# Reshaping a minibinder against restriction endonuclease subunit M

The surface this binder covers is mostly helical, with small and hydrophobic side chains on one stretch and several acidic ones along another. It belongs to restriction endonuclease subunit M, and the sequence shown may be a single domain of that protein.

Target: MIKMQELLSFVDLQLKQNQSDVVHDILAFLAGQMIEFNKTKNEEIKGFLKWFEREIGAEIDALTNKTAIKEYHEHSFEHLLDILKKNKNKISIAPSDRKKQELLEKHFAKSMVLLEPLKGKIKATDELIDEIVYKLYGLTDEEIGVVEGKNEGTI

Starting binder: MKKRKKRSVKEFFKIFYFIFRKSYKILQKVLKYREKTGASPNDPPYRQHKQSLEDLREILKIFKKIFLN

The two are predicted to dock like this:
């Protein structure tokens, strides 16, 4: 397995030797990985939301705060449950029912077990791609700081 | 490589569109910063990056028109 630091040192060497075609091949590989990670992430989200709609007896697009439901994986289960309680007149289940809450929480947790590591891989790979692009265009540390949120401060 | 190009037109498009869009966004931020700090338009890094941004914009237009409709 190639570590990020080792890959970045290899990229530096290739650019120093005018081997930008190798660097573009590395970028294409990493971009392909990003596409696959996001595909897997979106497939899990879609699967959870389809199950969720059947379980609650309503289409998410008809509910208040539908954006937060579609982004359930960015919030706690309690946040999702609160949204259901506010939509209780639009759904077929009682959001206060303990057995329903336990079923919903089980499926939410199962989804999060898959999504959290995938989000980590996406973040790390995205940062690696950015670092390689910075090297390709010869950006200064000051310019990189601006791109990443106005002065990277920590370096 | 010939495999990625011939059998994965949609995959090839997605991969390079991602790279070009990311590069475009990065260069756009850098050039906006250089303009705000009074960089000369004739400064070689500024001029090269500006040309790259224009090239990326045209490539992205072509990719979007042909493959995304």
């Amino acid at each position: 397995m190639i570590k990020m630091q080792e890959l970045l040192s290899f990229v530096d060497l290739q650019l120093k030797q005018n081997q930008s075609d190798v660097v573009h091949d590395i970028l294409a590989f990493l971009a392909g990985q990003m596409i696959e990670f996001n595909k897997t992430k979106n497939e899990e989200i879609k699967g959870f939301l389809k199950w969720f709609e059947r379980e609650i007896g309503a289409e998410i697009d008809a509910l208040t705060n539908k954006t937060a439901i579609k982004e359930y994986h960015e919030h706690s289960f309690e946040h999702l449950l609160d949204i259901l309680k506010k939509n209780k007149n639009k759904i077929s289940i009682a959001p206060s029912d303990r057995k329903k809450q336990e079923l919903l929480e089980k499926h939410f947790a199962k989804s999060m077990v898959l999504l959290e590591p995938l989000k980590g891989k996406i973040k790390a790979t995205d940062e690696l791609i950015d670092e390689i692009v910075y090297k390709l265009y010869g950006l200064t540390d000051e310019e990189i700081g601006v791109v990443e949120g106005k002065n990277e401060g920590t370096i | 490589m010939k495999k990625r190009k011939k059998r994965s037109v949609k995959e090839f498009f997605k991969i390079f569109y991602f790279i070009f869009r990311k590069s475009y966004k990065i260069l756009q931020k850098v050039l906006k910063y250089r303009e705000k700090t009074g960089a000369s338009p004739n400064d070689p890094p500024y001029r090269q990056h500006k040309q790259s941004l224009e090239d990326l914009r045209e490539i992205l237009k072509i990719f979007k028109k042909i493959f995304l409709n």

The 69-residue binder lays its first helix across the target, from A28 and A31, past D126, D130 and Y137, to E143 and V147. Its second helix also reaches target Y137. Every structure and binding effect here comes from computation, not from experiment.

Each trial makes swaps in the binder's parent sequence, the best design so far. Swaps carry forward only when the variant scores above it.

## Trial 1: F18D/I19H

What happens when F18D/I19H puts polar side chains in the first helix? The variant scores far below the parent sequence. In the parent, F18 rests on target A31, M34 and I129, and I19 on target L27, A28 and A31. The variant cannot be placed reliably, probably because this greasy patch offers little to polar groups.

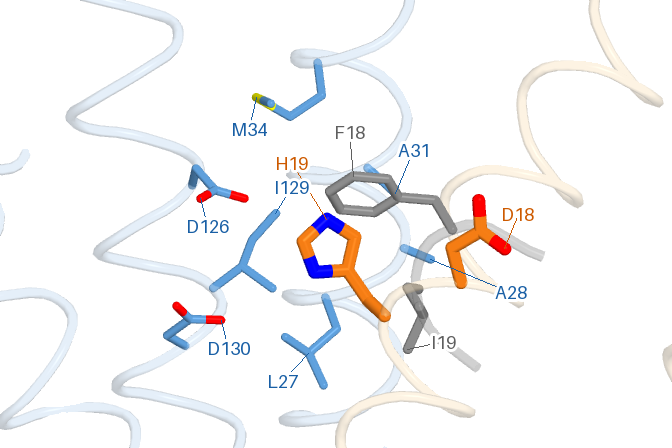
F18D and I19H near target L27, A28, A31, M34 and I129, with old side chains gray, new ones orange and target residues blue. The close-ups each come from a single predicted structure, whose polar contacts are dashed; the text follows the consensus of the predictions, so the two can differ.

## Trial 2: K14W/V30D

How does K14W/V30D fare? It scores below the parent sequence. Position 14 only grazes target I35 either way. V30 sits against target L139 and E143, and aspartate keeps the leucine contact but brings negative charge close to the glutamate. Repulsion is the likely cost.

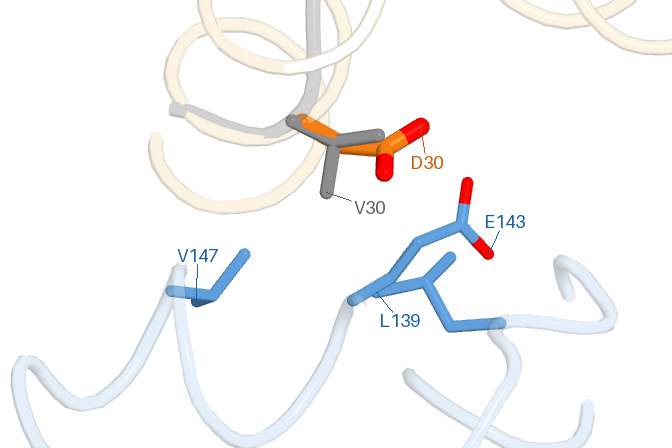
V30D beside target L139, E143 and V147.

## Trial 3: K3L/Q48R

What does K3L/Q48R do? It scores above the parent sequence and takes its place. Position 3, in a loop, and position 48, in the second helix, make no lasting target contact before or after, so the contacts leave this gain unexplained.

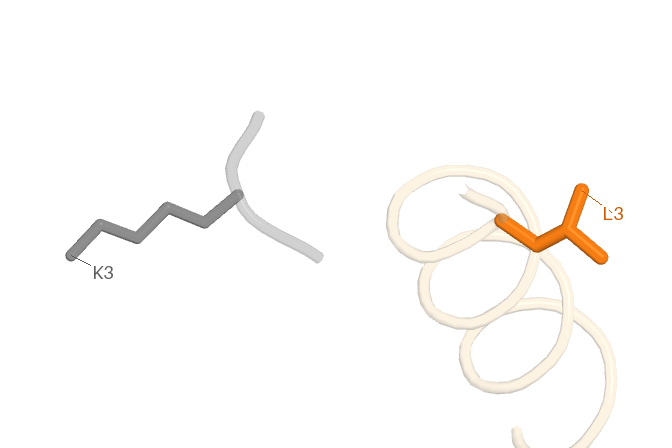
K3L, with the old binder laid onto the new pose and no target residue close enough to draw.

## Trial 4: R7K/F18Y

Does R7K/F18Y change the picture? Hardly, as it scores level with the parent sequence. Loop position 7 stays clear of the target. Y18 keeps phenylalanine's contacts and adds a hydrogen bond to target D126, while binder K29 loses one to the backbone of target V147. The two effects may cancel.

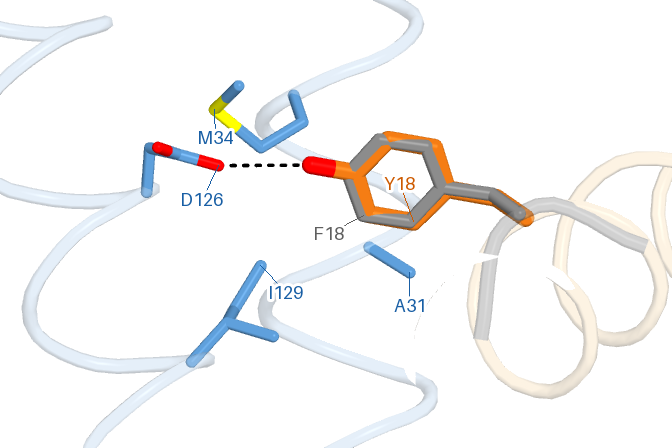
F18Y with target A31, M34, D126 and I129.

## Trial 5: I19V/S23E/R34Y

Where does I19V/S23E/R34Y land? It scores above the parent sequence, and all three swaps carry forward. The smaller V19 keeps target L27 but gives up A28 and A31, and binder F16 now meets target A28. Y34 replaces a salt bridge to target E143 with a hydrogen bond.

S23 touched only target Y137, whereas the longer E23 hydrogen-bonds to target H24 and Y137 and lies against V133 and L136. That reach may help, though no swap is tested alone.

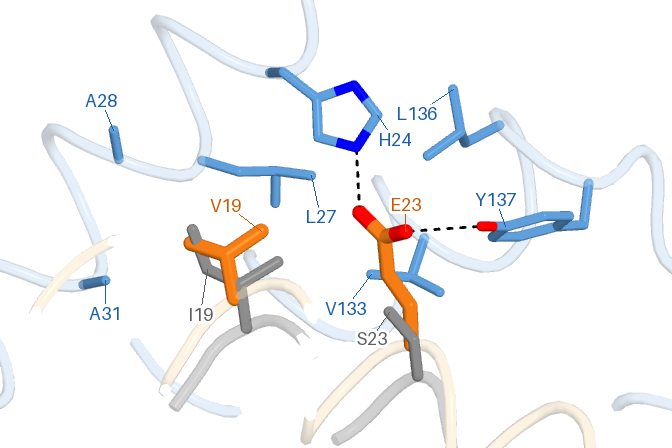
S23E and I19V with target H24, L27, A28, V133, L136 and Y137.

## Trial 6: F18I/L56Y

And F18I/L56Y? This pair scores far below the parent sequence. The branched I18 keeps target A31 but trades M34 for I35. In the second helix, L56 only brushed target Y137, while Y56 presses against it and forms a hydrogen bond. Binder E23 and I26 each lose a contact. The missing ring or added bulk could be responsible.

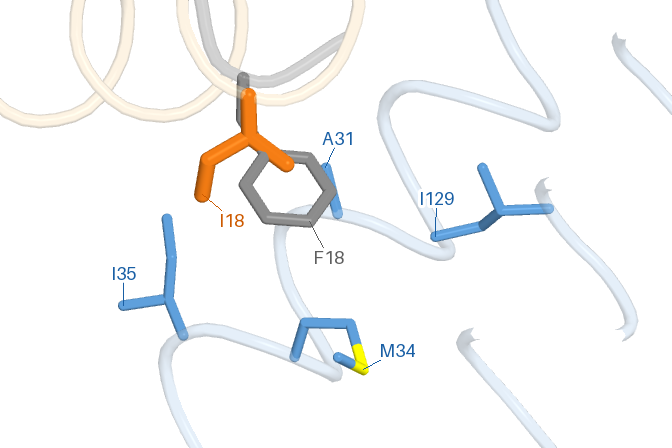
F18I among target A31, M34, I35 and I129.

## Trial 7: R7K/K14E/T37L/I66E

What comes of R7K/K14E/T37L/I66E? The set scores above the parent sequence and replaces it. Positions 7, 37 and 66 have no stable target contact, and E14 touches target I35 less than lysine did. These contacts do not account for the gain, which might reflect reduced repulsion within this lysine-rich binder.

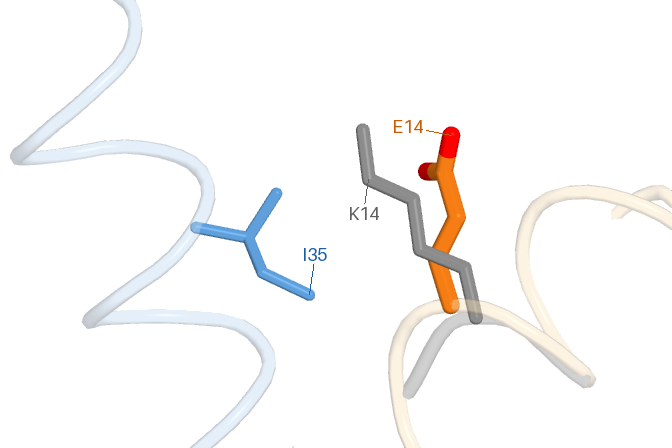
K14E next to target I35.

## Trial 8: I15V/I26F

How does the design respond to I15V/I26F? It scores far below the parent sequence. V15 keeps target A28 but shifts from G32 to A31. I26 fits among target D130, V133, Y134 and V147, and the larger F26 leaves D130 while adding Y137 and L139.

Farther along, binder K29 gains a salt bridge to target E148, but V30 and Y33 lose target E143 and E142, respectively. The ring may be disturbing how the helix sits.

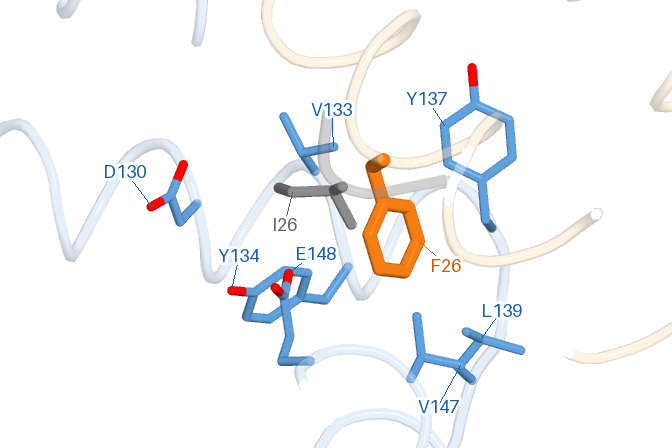
I26F with target V133, Y134, Y137, L139 and V147.

## Trial 9: F18Y/Y33W/K36R/L56K

What about F18Y/Y33W/K36R/L56K? Together they score far below the parent sequence. Y18 retains target A31 and M34. W33 loses tyrosine's hydrogen bond to target E142 but still covers E142 and V146, and adds E143. R36 drops lysine's contact with target I155. K56 hydrogen-bonds to target Y137, while binder S52 loses touch with it. This trial cannot separate the four effects.

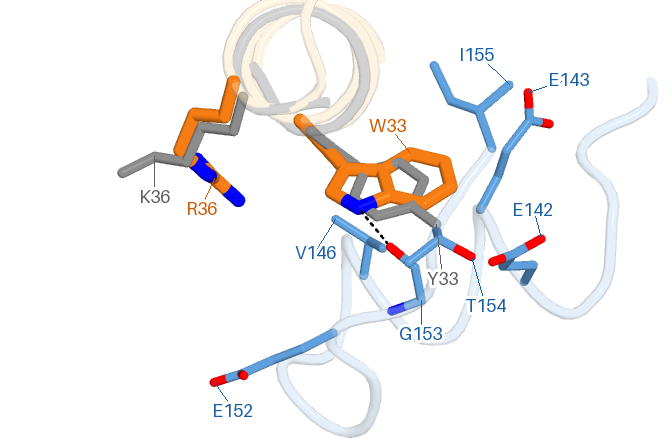
Y33W and K36R near target E142, E143, V146 and I155.

## Trial 10: F18Q/F20Y/K22E

Which way does F18Q/F20Y/K22E move the design? It scores below the parent sequence. Y20 meets target H24 more fully than phenylalanine did, but Q18 lets go of target A31 and M34. K22 formed salt bridges with target D126 and D130, whereas E22 faces D130 with the same charge. Lost packing and reversed charge plausibly both hurt.

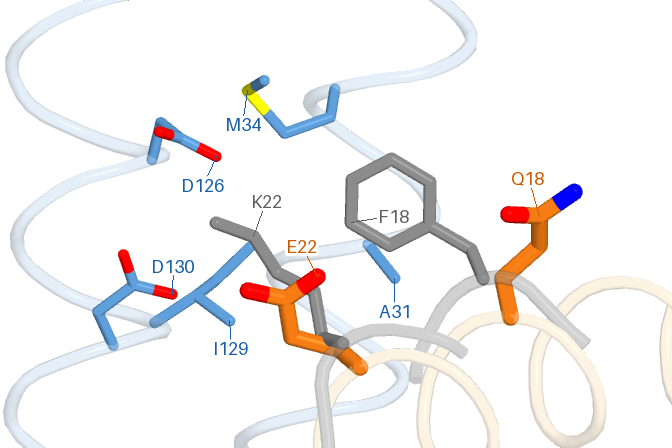
K22E and F18Q with target A31, M34, D126, I129 and D130.

## Trial 11: E14V/F16Y/V19E

What follows from E14V/F16Y/V19E? The result scores far below the parent sequence. The three positions lose their contacts with target I35, A28 and L27, respectively, and the binder shifts its pose. Placing a charge at 19, against a leucine, is the most suspect change.

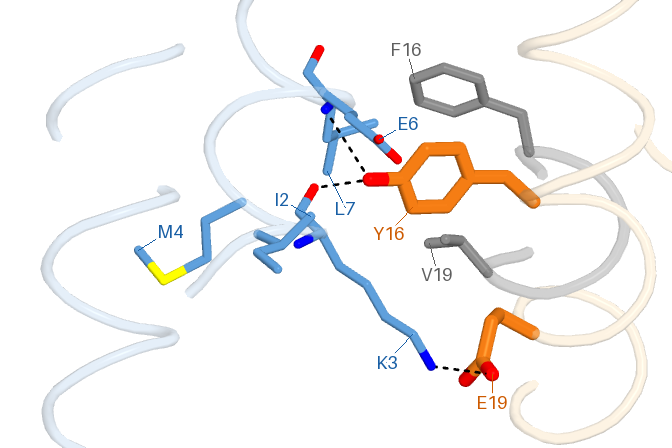
V19E and F16Y, with the old binder laid onto the new pose, and target I2, K3, M4, E6 and L7.

## Trial 12: E23D/L56R

How does E23D/L56R compare? It scores far below the parent sequence, and no dependable binding pose emerges. Aspartate may be too short for the hydrogen bonds E23 made to target H24 and Y137. Alternatively, a long, charged arginine may fit poorly where L56 skimmed target Y137.

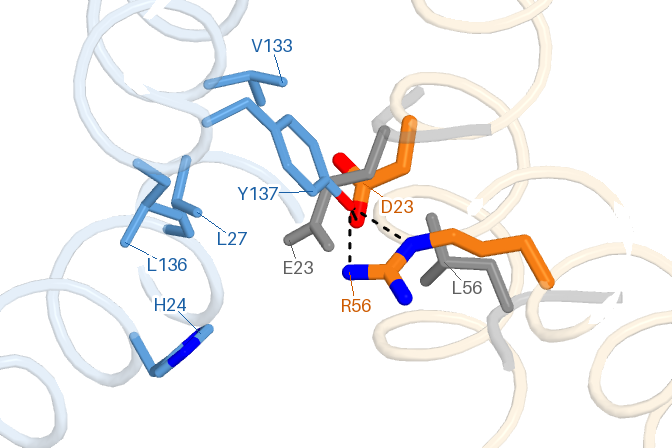
E23D and L56R with target H24, L27, V133, L136 and Y137.

## Trial 13: F16Y/K22R/E23K/H49Y

Does F16Y/K22R/E23K/H49Y make a difference? The variant scores about even with the parent sequence. Y16 still meets target A28, and R22 preserves both salt bridges, though not the contact with target I129. K23 keeps the hydrogen bond to target H24 and still lies on V133 and Y137. Y49, like histidine, hydrogen-bonds to target E143, and adds L139. Position 23 apparently need not be acidic.

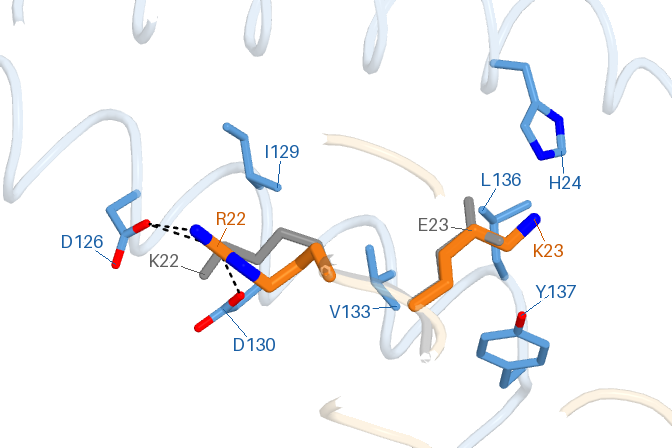
E23K and K22R with target H24, D126, D130, V133 and Y137.

## Trial 14: F18Y/F20N

What is the effect of F18Y/F20N? The pair scores below the parent sequence. Y18 keeps target A31 and M34, but N20 loses a light contact with target H24. Binder F16 also leaves target A28, and E23 loses its hydrogen bond to target H24. Since F18Y was tolerated in trial 4, F20N is the likelier cause, perhaps because the ring supports its neighbors.

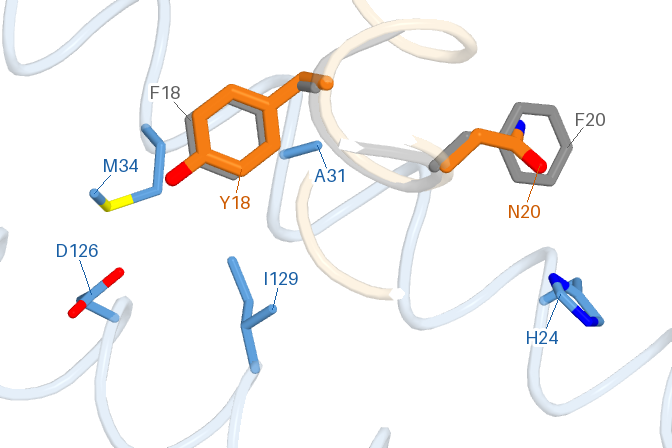
F18Y and F20N with target H24, A31, M34, D126 and I129.

## Trial 15: F18Y/Y33W/P45N/K64E

How do the swaps F18Y/Y33W/P45N/K64E work together? They score above the parent sequence and are kept. Y18 holds the same contacts, and W33 covers target E142 and V146 without tyrosine's hydrogen bond. N45 lightly touches target T140 as well as E143, and position 64 stays off the interface.

No contact clearly explains the gain. Trial 9 shared F18Y/Y33W, so its drop probably involved K36R or L56K.

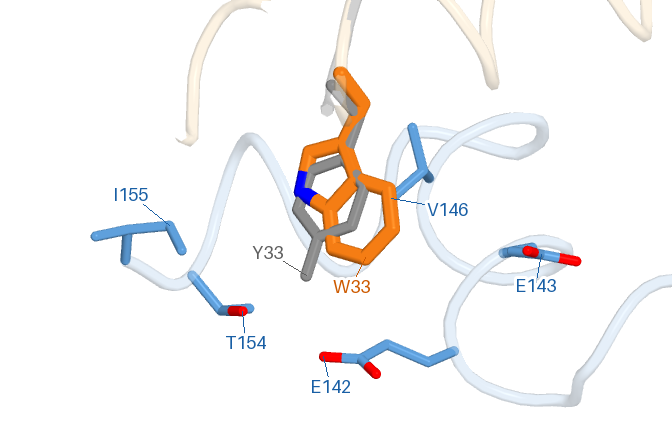
Y33W with target E142, E143, V146, T154 and I155.

## Trial 16: F16E/E23A/R48M/S52N

Where does F16E/E23A/R48M/S52N leave things? It scores on a par with the parent sequence. A23 gives up both hydrogen bonds and touches only target Y137, a contact N52 also retains. M48 loses the hydrogen bonds R48 now makes to the backbone of target Y137 and G138.

In exchange, E16 leaves target A28 to hydrogen-bond with H24, and binder F20 and H49 gain contacts. These polar links seem replaceable.

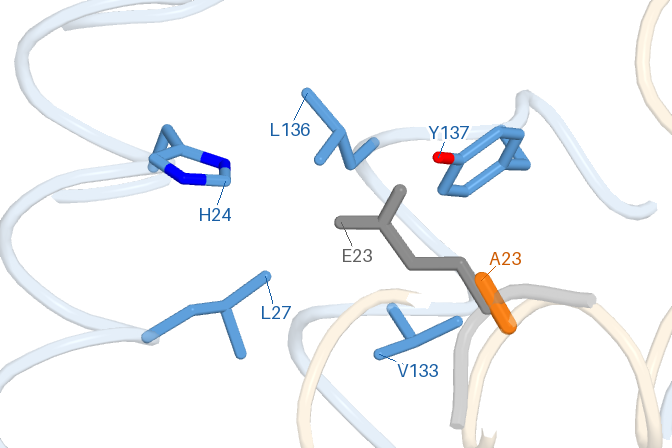
E23A with target H24, L27, V133, L136 and Y137.

## Trial 17: V19W/S52Y

What does the design make of V19W/S52Y? It scores far below the parent sequence. W19 spreads from target L27 onto H24 and A28, and Y52 stays on target Y137. Although hydrogen bonds appear elsewhere, binder F16 loses target A28 and E23 loses target H24. The tryptophan may be crowding its neighbors out, though the tyrosine could contribute.

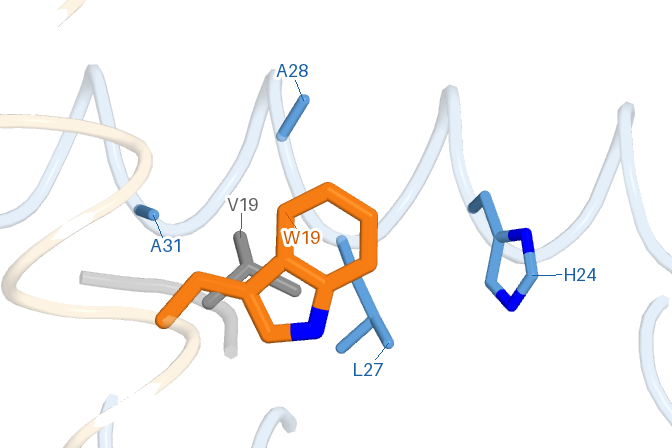
V19W with target H24, L27, A28 and A31.

## Trial 18: E14R/F20L/K22R/H49F

How does E14R/F20L/K22R/H49F turn out? It scores below the parent sequence. R14 settles onto target I35, and R22 keeps lysine's contacts. L20 no longer reaches target H24, while F49 lies on target L139 and E143 without histidine's hydrogen bond. Since K22R and a tyrosine at 49 were tolerated in trial 13, the missing ring, the missing bond or the charge at 14 are likelier causes.

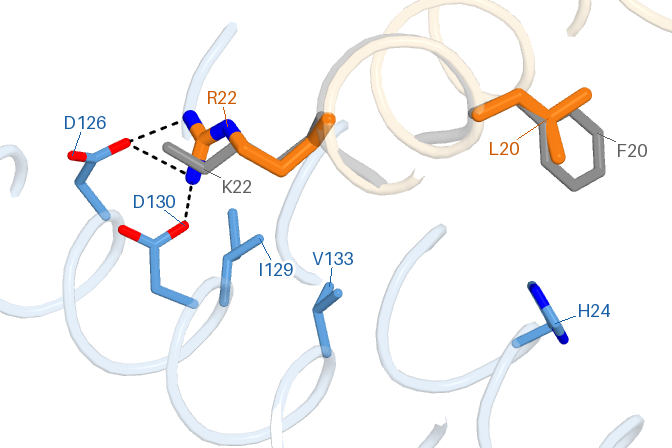
K22R and F20L with target H24, D126, I129, D130 and V133.

## What this target wants from a binder

The best design comes from trial 15 and combines the swaps of trials 3, 5, 7 and 15. It scores far above the starting binder, with a confidently predicted interface.

Final binder: MKLRKKKSVKEFFEIFYYVFRKEYKILQKVLKWYEKLGASPNDPNYRRHKQSLEDLREILKIFEKEFLN

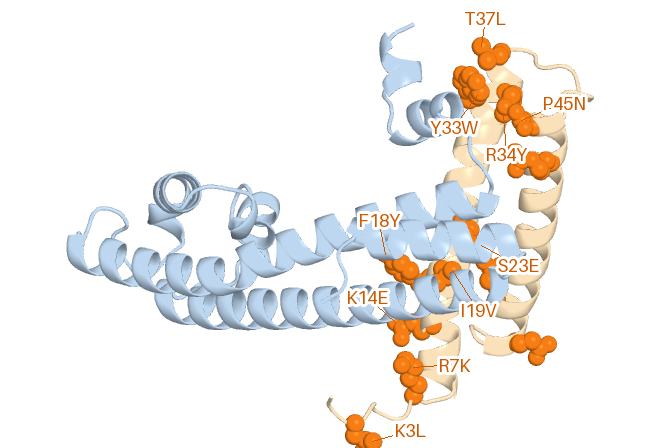
The final complex, with the target pale blue, the binder pale orange and side chains that differ from the start as orange spheres.

The predictions favor a first helix matched to the target in size and charge. For the hydrophobic patch around target L27, A28, A31 and M34, they favor isoleucine at binder position 15, phenylalanine or tyrosine at 18, and a modest aliphatic side chain at 19. An aromatic ring at 20 also appears useful.

Binder position 22 is best kept positive, facing target D126 and D130, while 23 accepts several chemistries. Binder I26 and V30 suit the surface around target V133, Y134 and L139, and aromatics at 33 and 34 cover target E142, E143 and V146. The second helix adds R48 and S52 at target Y137, and a hydrogen bond from position 49 to target E143.

The predictions argue against acids at binder positions 18, 19, 22 and 30, and against large rings at 19 or 26. Every variant that replaced binder L56 also scores far below its parent sequence. Because swaps always came in groups, these preferences are inferences, and extra contacts alone do not guarantee better predicted binding.